A nanobody against a phage winged helix-turn-helix protein

The starting design is a 125-residue nanobody that lays its three CDRs and part of its framework across a helix of the target, a winged helix-turn-helix DNA-binding domain protein from unclassified Caudoviricetes.

Target sequence: MTKGDIIISFFIEHEGIEVEMSEVVSGTGLQPQQIATTIWWLNSTGKINGLVRLRKGVYCFKPKFDIKKHRSHAEIAYEALNEHGKLNPEQLAEIIDVPVSYVYQVIKLVKQKYPVKIKRQVTYEIDV

Starting nanobody: QVQLVESGGGLVQAGGSLRLSCAASGRISSDSIMGWFRQAPGKEREFVAAILLSDGSTYYADSVKGRFTISRDNAKNTVYLQMNSLKPEDTAVYYCAALRADDDSDFGIEAVDYWGQGTQVTVSS

Backbone model:
């Protein structure tokens, strides 16, 4: 894998999460200068869009479709689960403003940083 | 303060080669990136190639990969761009660029700390 591929994969997996340079080092195995140069190159060539430096040594990747929000879908999802206790996929999709089909991917990212319990439920109703 | 001086531009036939040089005056730290951007008439300045001075890692735009090679001379504070298999679409003013590779730099073209004056490369068909 190239340094570009490693960096892209790391930030996709951390979409919407603020990460420090030390966390990028730990998650990629690259040195800070390599990380900074690779990010600069990815931006210069347009190979990544929506990666921002929030402040010295702090980065966040937000895809282009929600540039006004600075919080990740995973952060919003975590806050919503923390506030409401329990949410079904449809409720969570509305809160974080993504298609329901994308909710599973968001939960995978939340689980990388926070404990999430998944409960599967079966419901029945009369078909009228 | 750093000044960048390009040389090696000129007129060349398609399929030909040129070698650009960029000499840095003043102190250049080992955590610097040096590289090349180009700007064709009516187009935005675009990335061509770069080298991280600390480890020699090289980076290329897809449009030049395999045809262009960036290198450095440790003793002369100079980077080179060997341009082979030149095409008319490579015609542009080529600018040397330098910046720091650290966690306090912005991204992309806006992060460039120093620009050269530019050297014209013209590839005729």
């Amino acid at each position: 894998m190239t340094k570009g591929d490693i960096i892209i994969s790391f930030f996709i997996e951390h979409e919407g999460i603020e990460v420090e340079m030390s966390e990028v080092v730990s998650g990629t195995g690259l040195q800070p200068q390599q990380i900074a140069t690779t990010i600069w190159w990815l931006n210069s060539t347009g190979k990544i869009n929506g990666l921002v430096r929030l402040r010295k040594g702090v980065y966040c990747f937000k895809p282009k479709f929600d540039i006004k929000k600075h919080r990740s879908h995973a952060e919003i999802a975590y806050e919503a689960l923390n506030e409401h206790g329990k949410l079904n996929p449809e409720q969570l999709a509305e809160i974080i403003d993504v298609p329901v089909s994308y909710v599973y991917q968001v939960i995978k990212l939340v689980k990388q940083k926070y404990p999430v319990k998944i409960k599967r439920q079966v419901t029945y109703e009369i078909d009228v | 303060q750093v000044q960048l001086v390009e040389s090696g531009g000129g007129l060349v036939q398609a399929g030909g080669s040129l070698r650009l040089s960029c000499a840095a005056s003043g102190r250049i730290s080992s955590d610097s990136i040096m590289g090349w951007f180009r700007q064709a008439p009516g187009k935005e300045r675009e990335f061509v190639a770069a080298i991280l001075l600390s480890d020699g890692s090289t980076y290329y735009a897809d449009s030049v990969k395999g045809r262009f090679t960036i290198s450095r001379d440790n003793a002369k504070n100079t980077v080179y761009l060997q341009m082979n298999s030149l095409k008319p679409e490579d015609t542009a003013v080529y600018y040397c660029a330098a910046l720091r590779a650290d966690d306090d730099s912005d991204f992309g073209i806006e992060a460039v700390d120093y620009w050269g004056q530019g050297t014209q490369v013209t590839v005729s068909s």

All structures and effects on binding described here are computed rather than measured. Numbering runs sequentially along each chain, not by an antibody scheme, and residues are the nanobody's unless assigned to the target.

Target Trp40 sits among Ile33, Phe37, Phe47, Ala50 and Leu99, and hydrogen-bonds to the backbone of Gly108. In CDR2, Leu52 and Tyr59 lie along the same helix, flanked by hydrogen bonds from Asp55 and Ser57. The acidic CDR3 reaches over to target Arg53 and Lys56.

With Ala50Gly/Ser105Tyr in place, the binder is predicted to fall far short of the starting design. Ala50 rests against target Trp40 and the Ser105 backbone hydrogen-bonds to target Arg53, but the mutant cannot be placed reliably. Losing a methyl group beside the indole or adding a large ring to CDR3 could each be responsible.

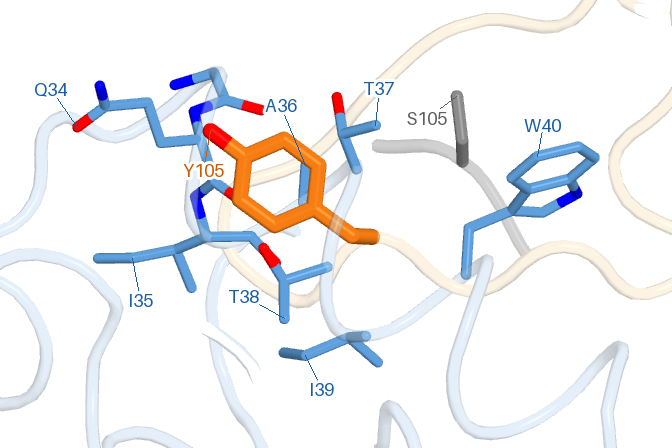
Ser105Tyr overlaid on the earlier pose with target residues Gln33 to Trp40, the old side chain in gray, the new in orange and the target in blue. In every panel, a dashed line is a polar contact in that particular model; the text goes by what most predictions agree on, which may be fewer bonds.

Ala101Leu/Gly108Tyr appears to impair predicted binding severely. Before the edits, Ala101 touches target Gln33 and Gly108 brings its backbone up to target Trp40; afterwards there is no dependable pose. Both edits add bulk where the loop runs close to the helix, so crowding is plausible.

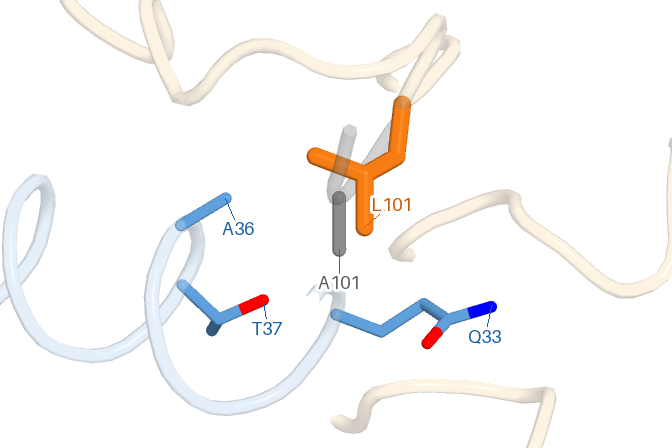
Ala101Leu with target Gln33, Ala36 and Thr37.

When binding is modelled for Asp31Glu/Ile33Val, the pair helps, and this mutant becomes the best design so far. Glu31 only grazes target Gln33, as the aspartate does, and Val33 keeps the isoleucine's contacts with target Thr37 and Trp40. Meanwhile Ala101 moves from target Gln33 to target Ala36. The smaller valine may let the surfaces settle differently, but the contacts do not clearly explain the gain.

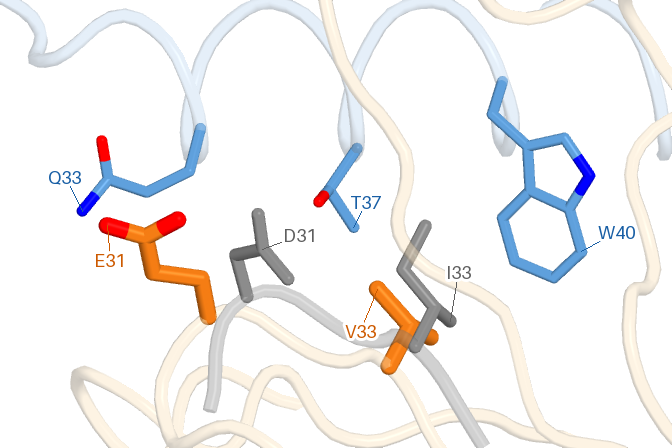
Ile33Val and Asp31Glu with target Gln33, Thr37 and Trp40.

In the presence of Ser57Gln/Tyr59Asn, computed binding is greatly diminished. In the best design so far, Ser57 hydrogen-bonds to target Lys3, while Tyr59 covers target Thr37, Thr38 and Trp41 and hydrogen-bonds to that Thr38. The mutant finds no convincing position. Asparagine is probably too small to replace the ring, though the longer glutamine may also fit poorly.

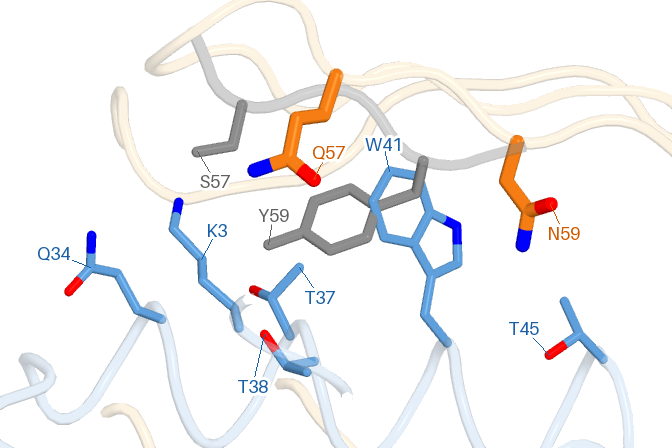
Tyr59Asn and Ser57Gln with target Lys3, Thr37, Thr38 and Trp41.

With Tyr59Asp/Gly108Ala, the binder is expected to bind far less tightly, and its placement becomes uncertain. A short carboxylate replaces the aromatic ring against target Trp41, and a methyl group appears where the backbone meets target Trp40. Either could disturb the grip on the tryptophans.

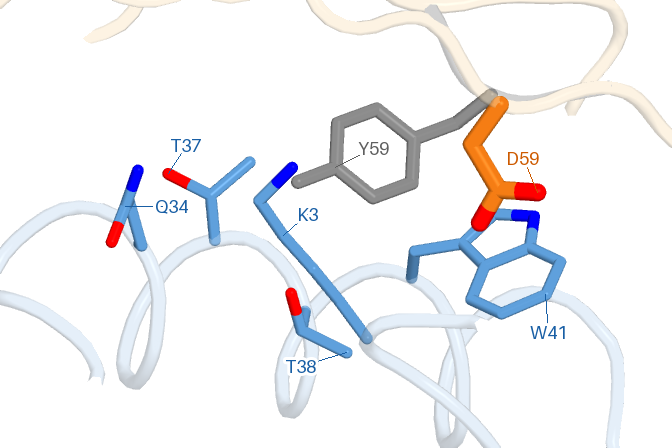
Tyr59Asp overlaid on the earlier pose, with target Thr37, Thr38 and Trp41.

Leu52Val/Ser54Ile is predicted to be strongly unfavorable for binding. Leu52 lies against target Gln33, Gln34 and Thr37, whereas Ser54 has no steady partner. Valine's shorter reach and earlier branching may spoil that packing, but without a trustworthy pose the isoleucine remains a suspect too.

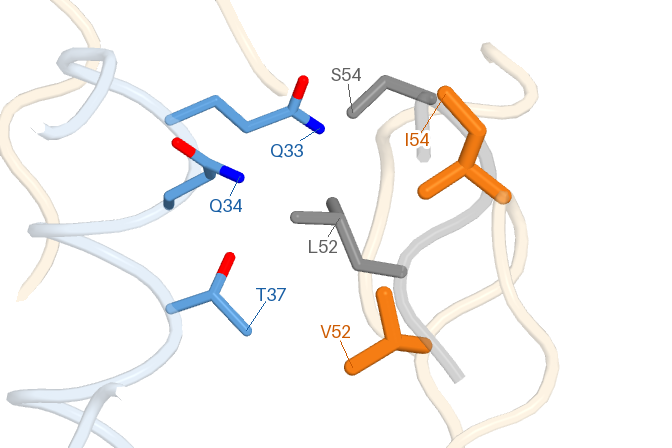
Leu52Val and Ser54Ile with target Gln33, Gln34 and Thr37.

With Asp55Asn/Ser57Gly in place, the binder is predicted to underperform the best design so far by a wide margin. The original residues hydrogen-bond to target Gln34 and Lys3 respectively, while the mutant has no well-defined binding mode. Removing a negative charge and a hydroxyl near a lysine could weaken this polar edge, and glycine may loosen the turn.

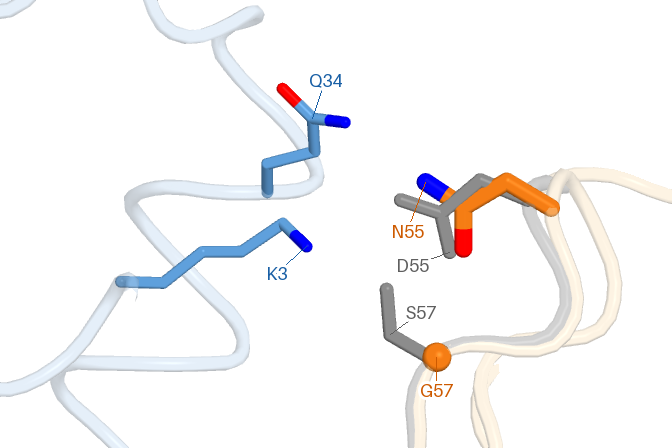
Asp55Asn and Ser57Gly overlaid on the earlier pose, with target Lys3 and Gln34.

Asp103Ser/Gly108Asn appears to impair modelled binding badly. Asp103 lies against target Lys56 and Gly57, with a main-chain hydrogen bond to the latter, and the mutant cannot be positioned with confidence. Serine could in principle keep that bond, so the lost charge or the new side chain at 108, beside target Trp40, seems a likelier cause.

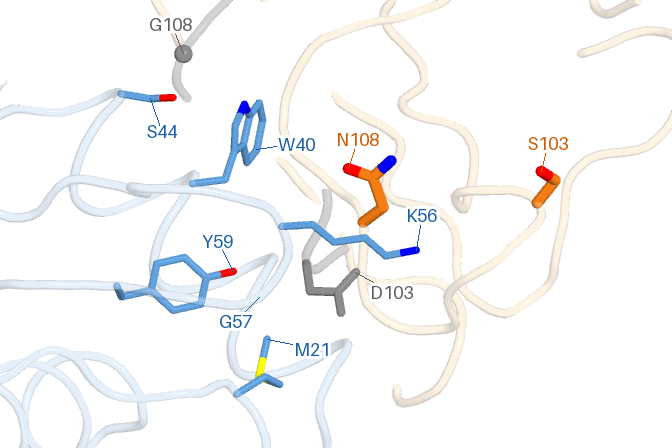
Asp103Ser and Gly108Asn overlaid on the earlier pose, with target Trp40, Ser44, Lys56 and Gly57.

When binding is modelled for Tyr59Leu/Asp102Ile, the pair hurts greatly and leaves no reliable pose. Asp102 only brushes target Ala36 and the target's own Tyr59. At nanobody position 59, leucine is hydrophobic but has neither a flat ring for target Trp41 nor a hydroxyl for target Thr38, which may account for the loss.

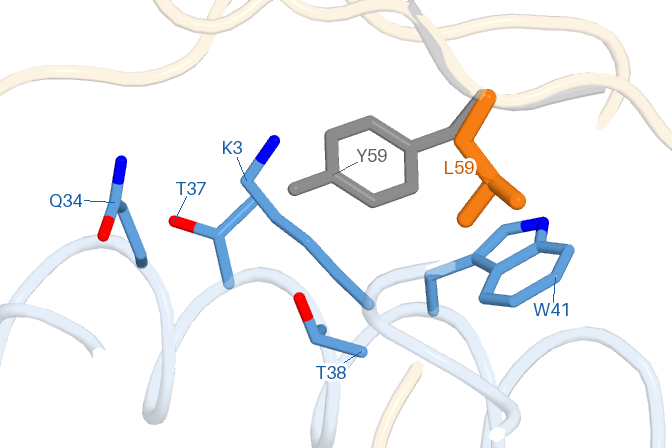
Tyr59Leu overlaid on the earlier pose, with target Thr37, Thr38 and Trp41.

In the presence of Ser32Tyr/Asp104Ile, computed binding is enhanced, and both edits are carried forward. Position 32 has no steady target contact before or after. Asp104 forms a salt bridge with target Arg53 and touches target Lys56, whereas Ile104 settles against target Ala36 and Trp40.

The pose shifts too. Asp103 leaves target Gly57 and takes over the salt bridge, Ser54 gains a hydrogen bond to target Gln33, and Ala101 returns to that glutamine. The likely benefit is extra nonpolar cover for the tryptophan while the arginine stays paired, though a contribution from Tyr32 cannot be excluded.

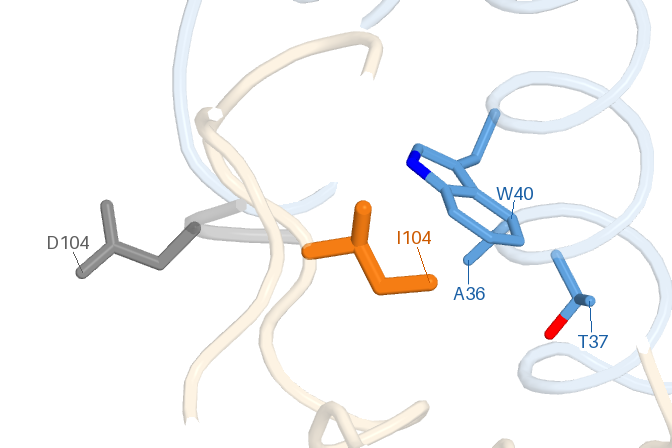
Asp104Ile with target Ala36, Thr37 and Trp40, the old binder overlaid on the new pose.

With Gly108Leu/Glu110Lys, the binder is expected to bind much less tightly than the best design so far. The Gly108 backbone now hydrogen-bonds to target Trp40 and Ser44, but Leu108 merely presses against them, and neighbouring Phe107 loses touch with target Asn43 and Val52. This suggests that the side chain props the loop away. Position 110 has no steady contact in either form, although its charge reversal could still matter.

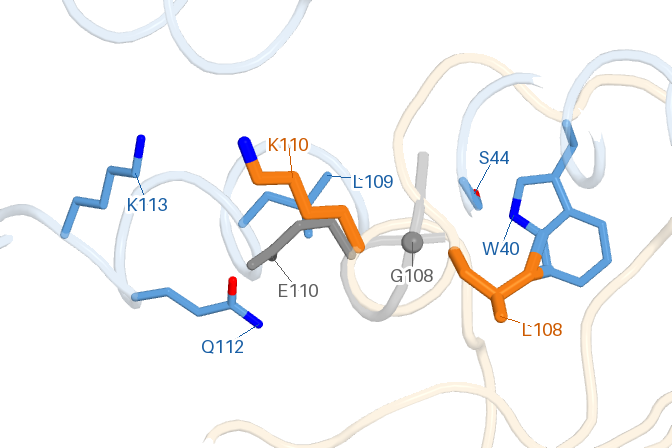
Glu110Lys and Gly108Leu with target Trp40, Ser44, Leu109, Gln112 and Lys113, the old binder overlaid on the new pose.

Leu52Ser/Phe107Ser is predicted to be highly unfavorable for binding. Ser52 gives up the leucine's packing against target Gln33 and Gln34, while Ser107 keeps target Asn43 but loses target Val52. As the binder shifts, Asp106 gains hydrogen bonds to target Asn43 and Arg53, and Tyr59 loses its bond to target Thr38. The new contacts apparently do not repay the losses.

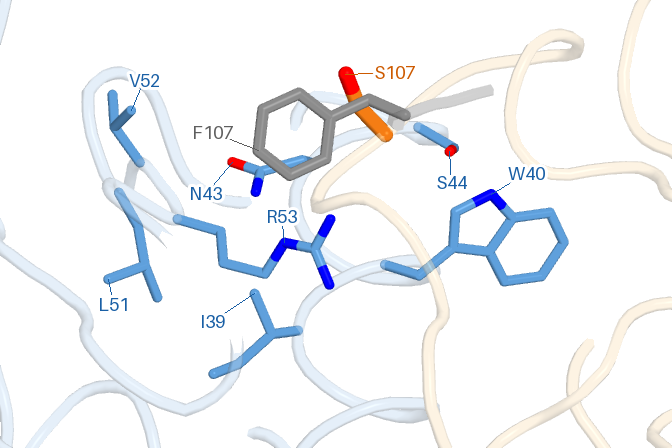
Phe107Ser with target Trp40, Asn43, Val52 and Arg53.

With Glu31Asp/Phe107Ser in place, the binder is predicted to outbind the best design so far, which it replaces. Position 31 returns to aspartate and still only grazes target Gln33. Ser107 again keeps target Asn43 and releases target Val52, and the pose shifts. These contacts do not explain the gain, but they show that the phenyl ring is dispensable here and point to Leu52Ser as the previous mutant's probable liability.

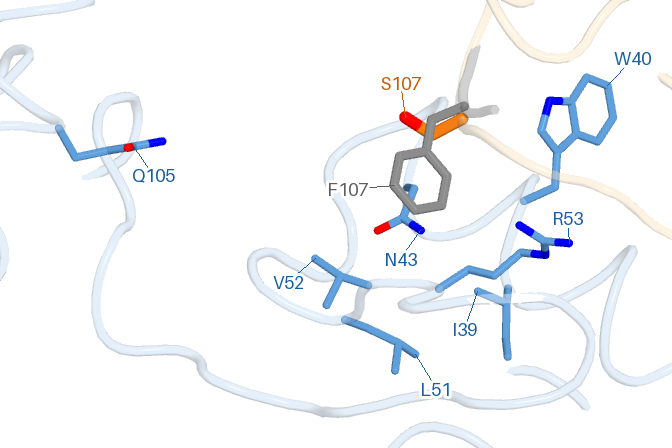
Phe107Ser with target Ile39, Asn43, Leu51, Val52 and Arg53.

Tyr59Leu/Leu99Tyr appears to impair predicted binding sharply, and no credible pose emerges. The ring and hydroxyl that meet target Thr37, Thr38 and Trp41 are removed again, while a larger side chain replaces the leucine against target Trp40. A gap at one site and crowding at the other are both possible.

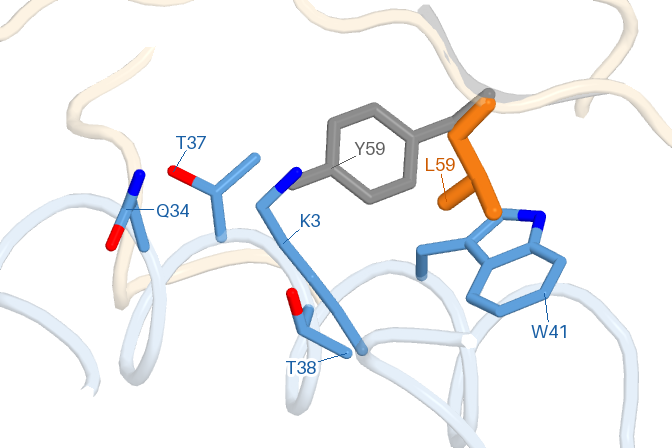
Tyr59Leu overlaid on the earlier pose, with target Gln34, Thr37, Thr38 and Trp41.

When binding is modelled for Ala50Ile/Asp103Val, the pair does substantial harm. Ile50 still touches target Trp40, but Val103 cannot form the aspartate's salt bridge to target Arg53 and scarcely reaches either that residue or target Lys56. The lost charge pair is the most visible cause, though isoleucine may also be too bulky for the alanine's place.

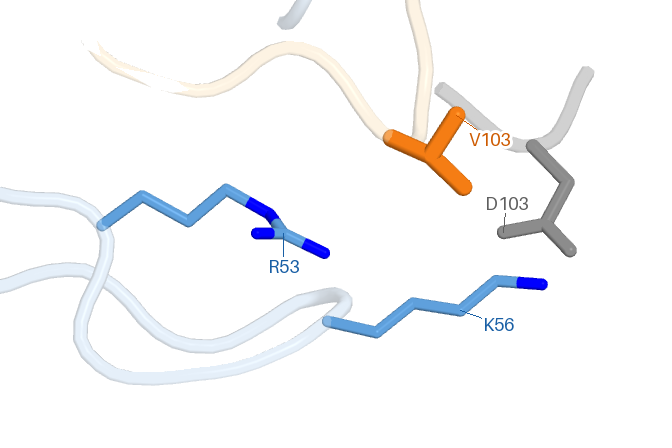
Asp103Val with target Arg53 and Lys56, the old binder overlaid on the new pose.

In the presence of Ile104Asp/Ser107Asn, computed binding is much diminished. Asp104 regains its salt bridge to target Arg53 at the expense of packing against target Ala36 and Trp40, and Asn107 adds a hydrogen bond to the existing contact with target Asn43. That these polar gains accompany a loss supports the idea that position 104 is more useful as hydrophobic cover, although the edits are not separated.

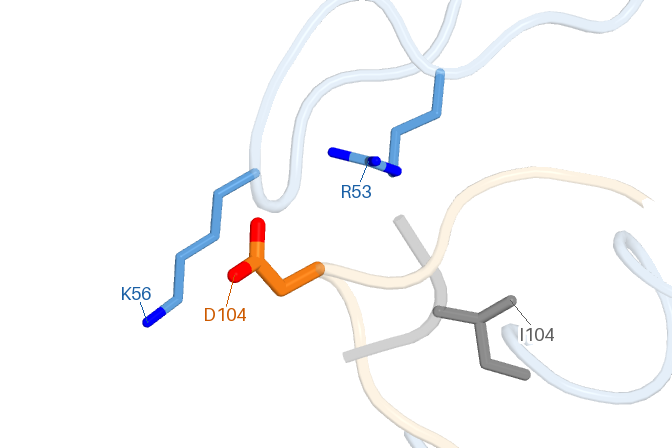
Ile104Asp with target Arg53 and Lys56, the old binder overlaid on the new pose.

With Asp106Leu/Ala111Asp, the binder is expected to bind far more weakly. Position 106 only skims target Trp40 in either form, while position 111 goes from a glancing contact to lying against that ring. A carboxylate there may pay a desolvation penalty, and losing Asp106 may alter the loop.

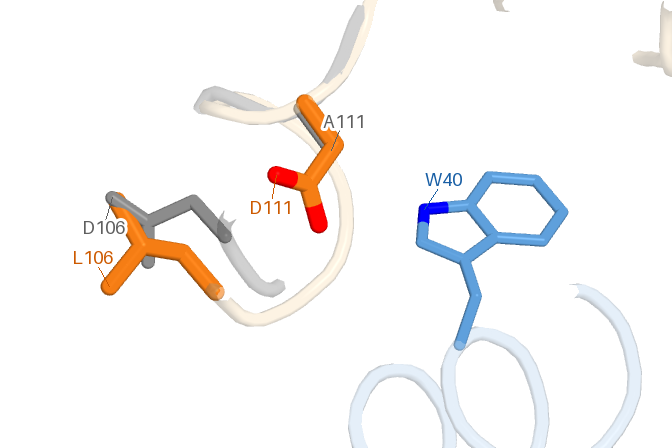
Asp106Leu and Ala111Asp with target Trp40.

Ser54Arg/Asp55Lys is predicted to be very unfavorable for binding. Ser54 and Asp55 hydrogen-bond to target Gln33 and Gln34, and their replacements leave the pose unresolved. Long cationic side chains probably suit these close contacts poorly and may be repelled by target Lys3.

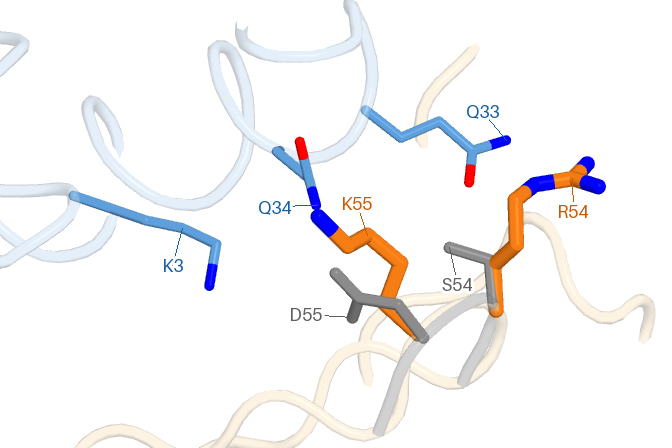
Asp55Lys and Ser54Arg overlaid on the earlier pose, with target Lys3, Gln33 and Gln34.

The best design overall carries Ser32Tyr/Ile33Val/Asp104Ile/Phe107Ser, with position 31 back at its original aspartate. It is predicted to bind far better than the starting design, and its interface is modelled with confidence.

Final nanobody: QVQLVESGGGLVQAGGSLRLSCAASGRISSDYVMGWFRQAPGKEREFVAAILLSDGSTYYADSVKGRFTISRDNAKNTVYLQMNSLKPEDTAVYYCAALRADDISDSGIEAVDYWGQGTQVTVSS

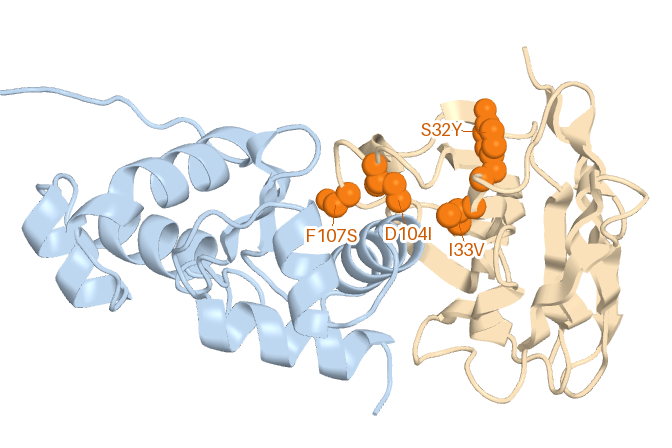
The final complex, with the target in pale blue, the binder in pale orange and the side chains that differ from the start as orange spheres.

Above all, the predictions favor a close nonpolar enclosure of target Trp40, made from aromatics at 37 and 47, a small alanine at 50, and aliphatic side chains at 99 and 104. Glycine at 108 completes it with backbone hydrogen bonds to target Trp40 and Ser44. Along the helix, they favor Val33 against target Thr37, Leu52 against target Gln33 and Gln34, and Tyr59, whose ring and hydroxyl suit target Trp41 and Thr38. Serine suffices at 107.

At the rim, they favor short polar residues at 54, 55 and 57 and an acid at 103 for target Arg53. The Asp62 salt bridge to target Lys47 and the Tyr60 backbone bond to target Trp41 persist, though they are untested, as are the framework aromatics. Because every mutant carries a pair of edits, these single-position preferences remain inferences. The predictions argue against adding a side chain at 108, removing the ring at 59, shortening Leu52, putting positive charge at 54 and 55, or placing an acid at 104 or 111, where the favored residues are nonpolar neighbours of target Trp40.